# Reading a ClpS binder, one side chain at a time

The target is the bacterial Clp protease adapter protein ClpS: MSAQPWWRQYIGDVGEASRQSGDQVLERQEKKTKEPDQHQVVLLNDDYTTMEFVMDVLEHVFHKSPAEAYRIMLLVHTQGRGVCGVYTWEVAETKAAAVVAMAQQAGYPLRAVVEDV

The starting design is an 88-residue minibinder: GRPLPPKARRDFLEYLYFFRKAVGYVRELRRRMAEEGPDEDLEREEEALLELLEVMAALVEDIAEEYGSEEAAAAARAMRRVIERLRA

Structure prediction before any mutation:
Amino acid sequence: MSAQPWWRQYIGDVGEASRQSGDQVLERQEKKTKEPDQHQVVLLNDDYTTMEFVMDVLEHVFHKSPAEAYRIMLLVHTQGRGVCGVYTWEVAETKAAAVVAMAQQAGYPLRAVVEDV
Amino acid sequence: GRPLPPKARRDFLEYLYFFRKAVGYVRELRRRMAEEGPDEDLEREEEALLELLEVMAALVEDIAEEYGSEEAAAAARAMRRVIERLRA
Repeated sequence: MSAQPWWRQYIGDVGEASRQSGDQVLERQEKKTKEPDQHQVVLLNDDYTTMEFVMDVLEHVFHKSPAEAYRIMLLVHTQGRGVCGVYTWEVAETKAAAVVAMAQQAGYPLRAVVEDV
Repeated sequence: GRPLPPKARRDFLEYLYFFRKAVGYVRELRRRMAEEGPDEDLEREEEALLELLEVMAALVEDIAEEYGSEEAAAAARAMRRVIERLRA
């Protein structure tokens, strides 16, 4: 008898169901201010939140393409933090709050902070 | 070989999982371009994904080296073979 390593199931060819973002309010930024209101949302690493959950957040809250989401997720994991995007203060705070709410609902301690650019 | 410590084992499994998903995305982008013709944005996305596959393989290689894990080393070699086939 030969045994296959358990990890081979993770390398096989697989199709993935796509997830669709439905948050239109977060994409309607007003450009009526007299100067740019530049704030970045940053995800912070922890030892409990899965990379899959971080990918879900990047796709659904920040509308990242697969490559952009993977890059940010790996930065969070390897460097401790990753910038998810730059927005007006109100939009940045709304997105950070959405991340925290999603994380709390899923039982993860994922943190998102808003920083001046 | 010795089992990986819990955190390293979790990282190893997640790198393999996301490697597989990213390979699927590369294949989907190629299928789309084969049917609709080349697209500069999709080509750029595909190359970025291929580079990230290489990063994930390197992270698994780092785990194999740090812990002396033959299991992780074998996985990394398999990942490298997949990347090679994708770039061929």

The binder rests two helices on ClpS. Helix 1 covers a largely hydrophobic patch around target Met51, Tyr70 and Met73, and hydrogen bonds to target His77 and nearby backbone. Helix 2 follows the target from Ser65 and Ala67, past Tyr70 and Arg71, to Thr78.

All structures and outcomes here come from a structure prediction model, with nothing measured in a lab. Each mutant is made from and compared with the baseline, the best design up to that point.

## Along the two helices

What does F12I do in helix 1?

Prediction: The mutant ranks about the same, and the baseline stays. Binder Phe12 has no consistent partner on ClpS, whereas isoleucine touches target Trp6. Binder Tyr15 also reaches target Leu74, but these added hydrophobic contacts bring no clear benefit.

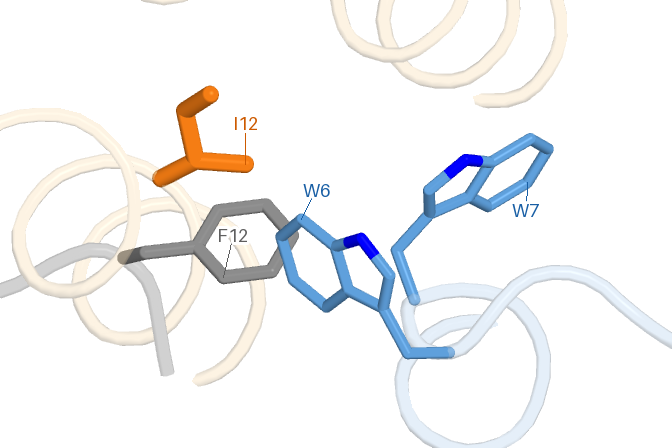
F12I beside target Trp6 and Trp7, with the old side chain in gray, the new one in orange and target residues in blue. Here and below, any dashes link polar atoms that lie close in one sampled model; some don't hold up in repeat predictions, and the text doesn't count them.

How does R32A, farther along the same helix, fare?

Prediction: The modelled interface improves, and R32A joins the baseline. Binder Arg32 makes no lasting target contact, while alanine sits against target Trp7. The binder shifts, and its Leu49 leaves target Tyr70. Replacing a long, charged side chain with a methyl group may let the tryptophan ring approach the helix.

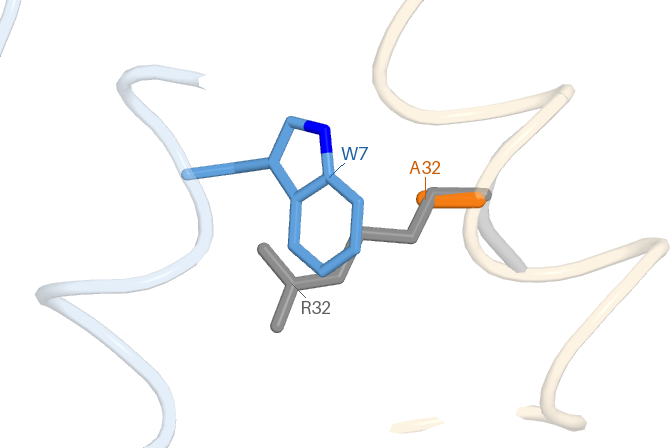
R32A near target Trp7, with the old binder overlaid on the new pose.

What happens with L59F in helix 2?

Prediction: This is a poorer predicted binder, so leucine stays. Binder Leu59 rests on target Thr78, a contact phenylalanine does not maintain. Helix 1 is affected too, as binder Tyr15, Phe18 and Ala22 lose their packing against target His77, Glu52 and Tyr70, respectively. The effects of one mutation can apparently spread across the interface.

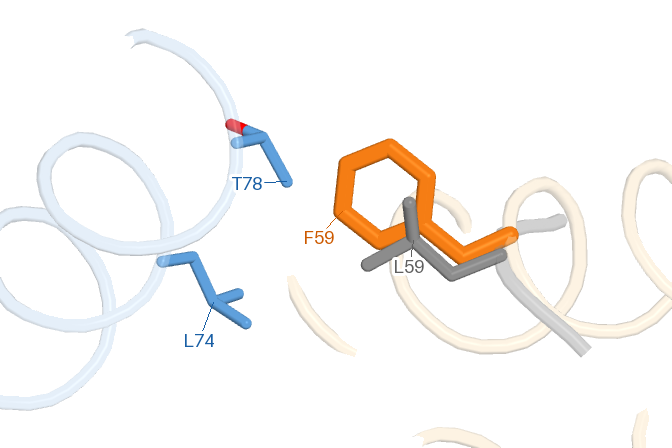
L59F with target Leu74 and Thr78.

## Around target Ser65, Pro66 and His77

What is the effect of E45H?

Prediction: The predicted effect is strongly negative, and the mutation is dropped. Binder Glu45 hydrogen bonds to target Ser65 and the Ala67 backbone while lying against Trp6, Tyr10 and Ala67. With histidine, the model cannot place the binder reliably. A carboxylate suits the exposed backbone NH groups at the start of a helix, a role histidine probably cannot fill.

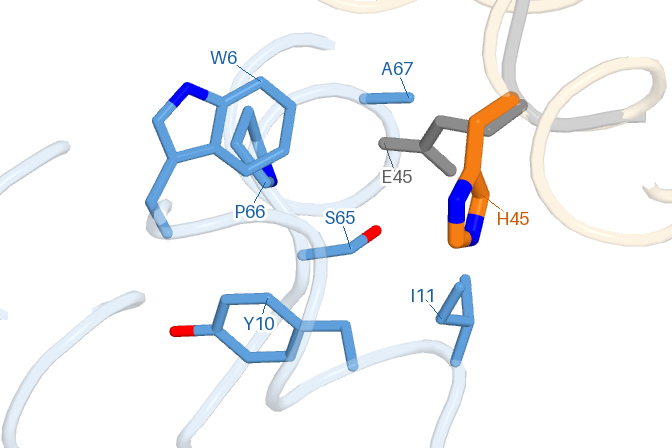
E45H among target Trp6, Tyr10, Ser65, Pro66 and Ala67.

How does the charge reversal E14R play out?

Prediction: The mutant ranks worse, so Glu14 remains. The binder's glutamate lies against target Met51. Arginine keeps that contact and adds packing and a hydrogen bond with target His77. However, binder Tyr15 loses target Met51 and binder Phe18 loses target Glu52, suggesting that the longer side chain gains its contacts at its neighbours' expense.

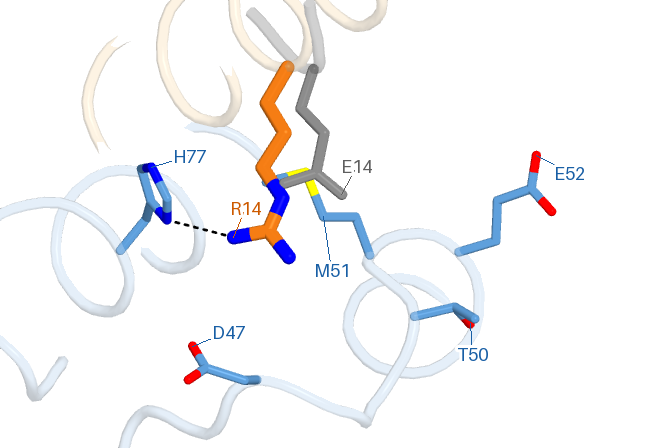
E14R with target Asp47, Thr50, Met51, Glu52 and His77.

What follows from Y25R?

Prediction: The modelled interface deteriorates sharply, and tyrosine is retained. Binder Tyr25 nestles against target Trp6, Pro66 and Tyr70, of which arginine keeps only Pro66. The binder moves, and although its Leu49 regains target Tyr70, its Glu45 loses the bonds to target Ser65 and Ala67. The aromatic ring may help hold both helices in position.

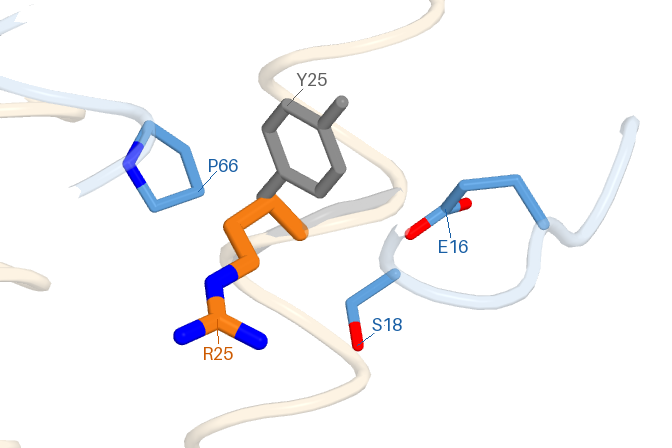
Y25R with target Glu16, Ser18 and Pro66, the old binder superimposed on the new pose.

And D11R, early in helix 1?

Prediction: The mutant is a much poorer predicted binder and is set aside. Binder Asp11 hydrogen bonds to target His77, whereas arginine only leans on it. Binder Asp41 picks up target Ile11, but binder Ala22 loses target Tyr70. A short hydrogen bond acceptor seems to suit this histidine better than a long, positive donor.

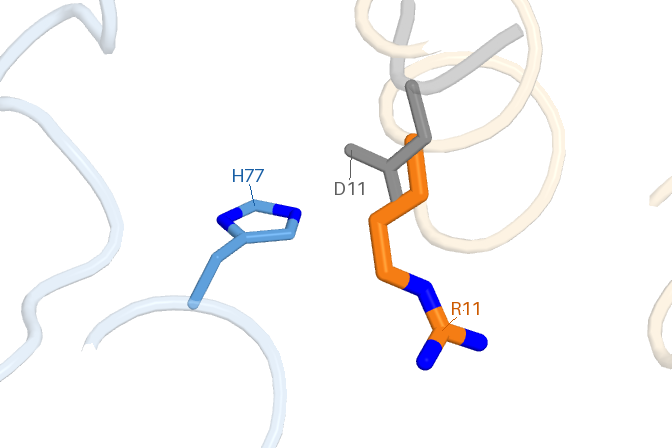
D11R next to target His77.

## Helix 2 and the target surface from Ser65 to Thr78

What does L52H do in the middle of helix 2?

Prediction: The predicted effect is negative, leaving the baseline as it is. Binder Leu52 contacts target Ala67, Tyr70 and Arg71, and histidine trades Ala67 for Leu74 as the binder repositions. Binder Lys7 meets target Asp47, but binder Asp11 loses its hydrogen bond to target His77. A polar ring may sit less comfortably here than an aliphatic side chain.

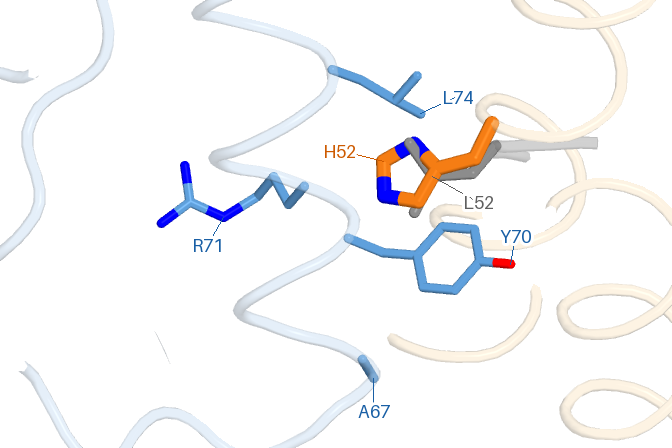
L52H with target Ala67, Tyr70, Arg71 and Leu74.

What about L52K at the same position?

Prediction: The mutant ranks far worse and is discarded. Leucine's packing on target Ala67, Tyr70 and Arg71 gives way to a complex too uncertain to read contacts from. Plausibly, lysine both weakens the hydrophobic fit and brings a positive charge too near target Arg71.

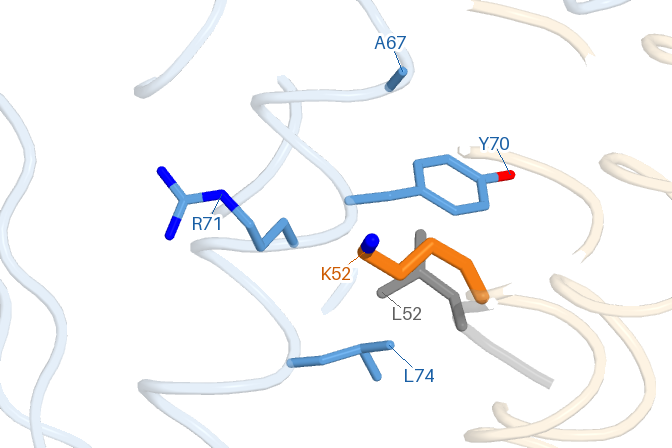
L52K with target Ala67, Tyr70, Arg71 and Leu74.

How does L59N compare with the baseline?

Prediction: The modelled interface deteriorates, so Leu59 is kept. Where the binder's leucine sits against target Thr78, asparagine only grazes it. The small, polar amide is probably a poor partner for the threonine's methyl group.

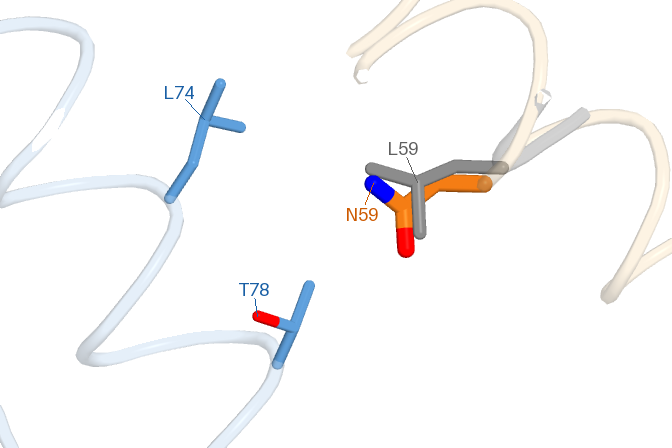
L59N beside target Leu74 and Thr78.

What comes of L52I, a swap between isomers?

Prediction: This is a far better predicted binder, and the baseline becomes R32A/L52I. Of leucine's target partners, Ala67, Tyr70 and Arg71, isoleucine keeps only Tyr70 in this model. Elsewhere, the backbone of binder Ala22 gains a hydrogen bond to target Tyr70, and binder Glu45 reaches target Ile11. Branching closer to the backbone may seat that tyrosine better between the helices, though the contacts do not fully explain so large a gain.

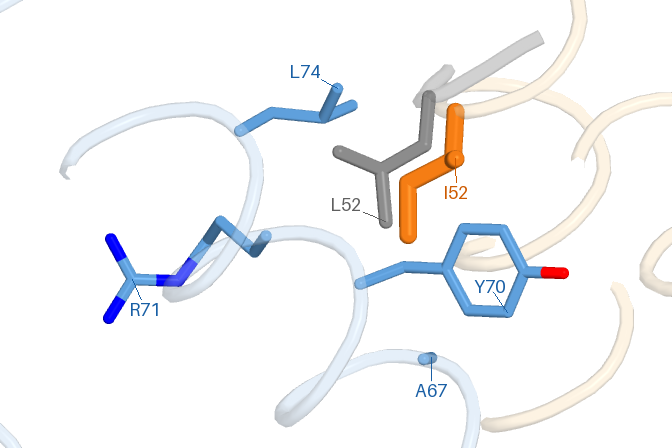
L52I with target Ala67, Tyr70, Arg71 and Leu74.

How does this baseline respond to E45V?

Prediction: The modelled interface deteriorates greatly, and glutamate stays. Valine touches target Trp6 and Tyr10 but cannot reproduce glutamate's hydrogen bonds to target Ser65 and the Ala67 backbone. Binder Arg10 and Glu14 gain bonds to the target backbone, while binder Asp11 and Ala22 lose theirs to target His77 and Tyr70. Together with E45H, this points to the carboxylate as an anchor.

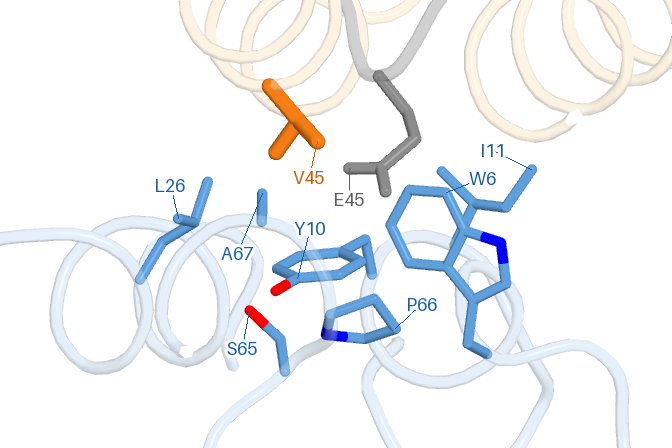
E45V among target Trp6, Tyr10, Ile11, Ser65 and Ala67.

What does lengthening an acidic side chain with D62E do?

Prediction: The predicted effect is neutral, and the mutation is not adopted. Neither aspartate nor glutamate at binder position 62 holds a contact with ClpS. Binder Glu45 slips off target Ile11 at no evident cost.

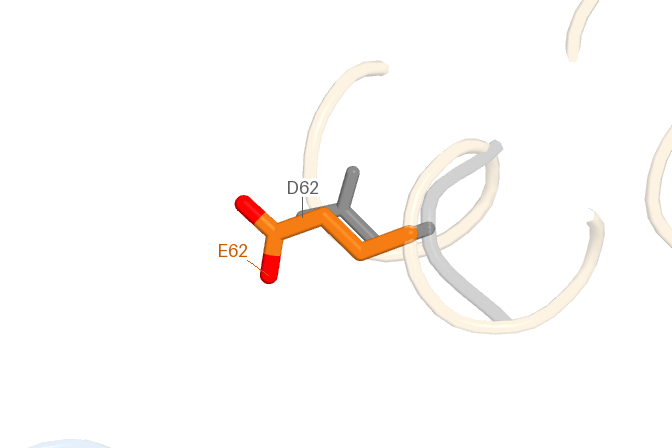
D62E on the binder, with no target residue near enough to be drawn.

## Helix 1 over target Pro66, Tyr70 and Met51

Where does Y25K land?

Prediction: The mutant ranks worse and is not carried forward. In this baseline, binder Tyr25 touches target Trp6, Trp7, Pro66 and Tyr70, and lysine holds none of them. The binder settles differently, gaining some packing on target Leu74 and Tyr70 but losing the backbone hydrogen bonds from its Phe18 and Ala22 to that tyrosine. As with arginine, a flexible cation seems unable to stand in for the ring.

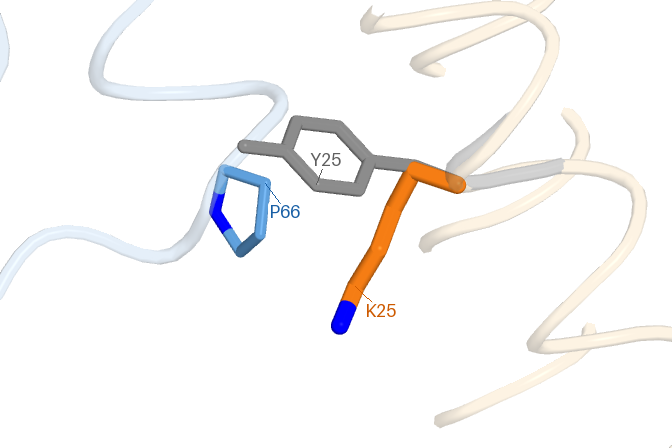
Y25K near target Pro66, with the old binder overlaid on the new pose.

What is the result of F18L?

Prediction: The mutant ranks better, making R32A/L52I/F18L the baseline. Leucine keeps phenylalanine's contacts with target Met51, Glu52 and Tyr70 but gives up Met55 and Met73. Binder Arg10 now bonds to the backbone of target Asp47, and binder Asp11 and Glu14 meet target Met51 and Thr50, respectively. Some packing on target His77 and Ile11 is lost. The smaller side chain may let the start of helix 1 settle more closely.

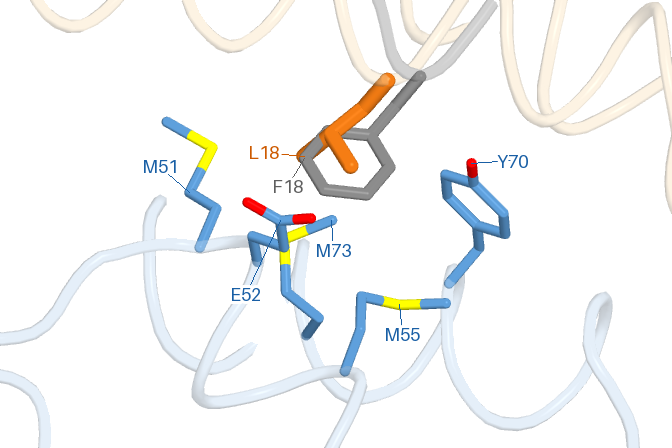
F18L with target Met51, Glu52, Met55, Tyr70 and Met73.

## The ends and centre of the site

What does L42I do near the start of helix 2?

Prediction: The modelled interface holds level, and Leu42 stays. Both isomers lie against target Trp7 and Ile11, so this spot appears tolerant of either shape. Binder Lys7 gains a salt bridge with target Asp47, while binder Glu36 loses contact with target Trp7.

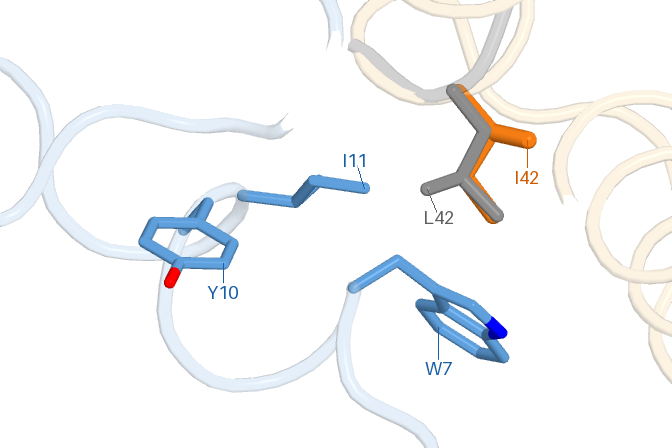
L42I beside target Trp7, Tyr10 and Ile11.

How does L59Y fare toward the other end of that helix?

Prediction: It is a comparable predicted binder, so the baseline is unchanged. Tyrosine preserves leucine's contact with target Thr78 and adds Leu74. New contacts from binder Lys7, Leu49 and Met56 bring no clear advantage. Since tyrosine is tolerated, bulk alone cannot explain the phenylalanine result. Staying against target Thr78 better fits all the variants here.

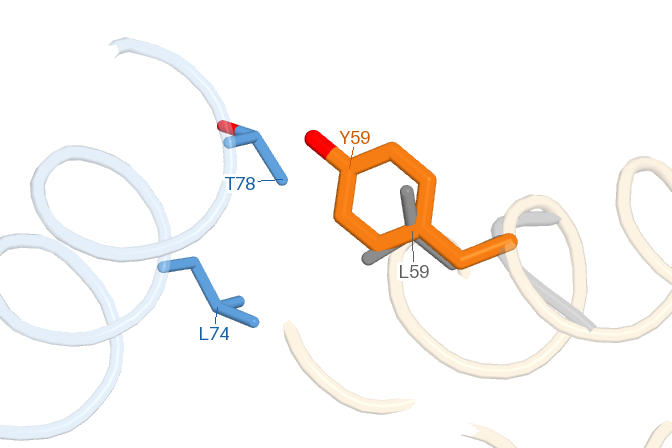
L59Y with target Leu74 and Thr78.

What happens with L18Y at the centre?

Prediction: The predicted effect is strongly negative, and leucine is retained. Tyrosine keeps leucine's contacts with target Met51, Glu52 and Tyr70 and adds a hydrogen bond to the Glu52 backbone. Binder Lys7 and Tyr15 gain contacts too. Yet binder Asp11 and Glu14 lose their packing on target Met51 and Thr50, and binder Tyr17 loses its bond to target Glu52. The larger ring may disturb the seating of helix 1, consistent with leucine also outranking phenylalanine.

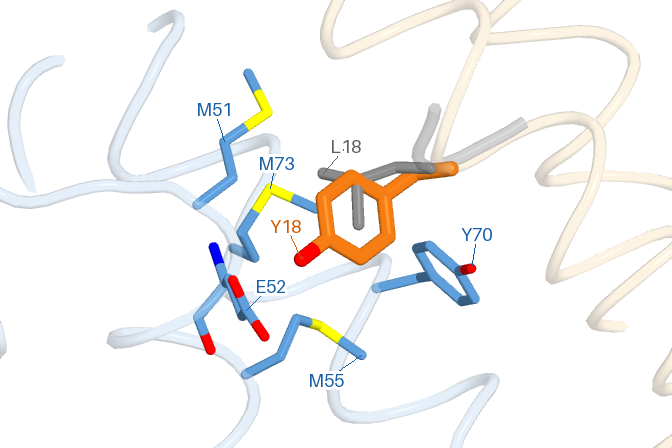
L18Y with target Met51, Glu52, Met55, Tyr70 and Met73.

## The whole interface

The best design overall is R32A/L52I/F18L, which ranks far better than the start and has a confidently predicted interface.

Its sequence is: GRPLPPKARRDFLEYLYLFRKAVGYVRELRRAMAEEGPDEDLEREEEALLEILEVMAALVEDIAEEYGSEEAAAAARAMRRVIERLRA

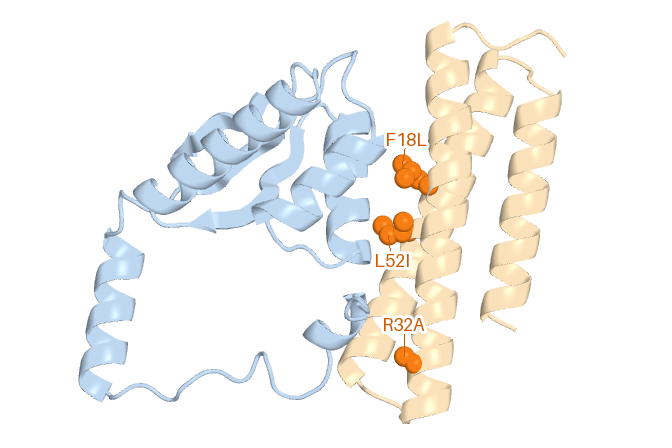
The final complex, with ClpS in pale blue, the binder in pale orange and the side chains changed by R32A/L52I/F18L as orange spheres.

The predictions favor a hydrophobic centre of the appropriate shape around target Met51 and Tyr70. Of the residues tried, binder position 18 does best with leucine and position 52 with isoleucine. Position 25 prefers tyrosine against target Trp6, Pro66 and Tyr70. Toward the edges, a small alanine at binder position 32 suits target Trp7, and leucine or tyrosine at 59 keeps hold of target Thr78.

They also favor acidic side chains around that centre: binder Glu45 for target Ser65 and the Ala67 backbone, binder Asp11 for target His77, and binder Glu14 beside target Met51. Binder positions 12, 42 and 62 tolerate the substitutions tried.

In the binder, the predictions argue against positive residues at 11, 14, 25 and 52, histidine or valine at 45, histidine at 52, aromatic rings at 18, and phenylalanine or asparagine at 59. A new contact is no guarantee of a better predicted binder, so each mutation is best judged by what happens across the whole interface.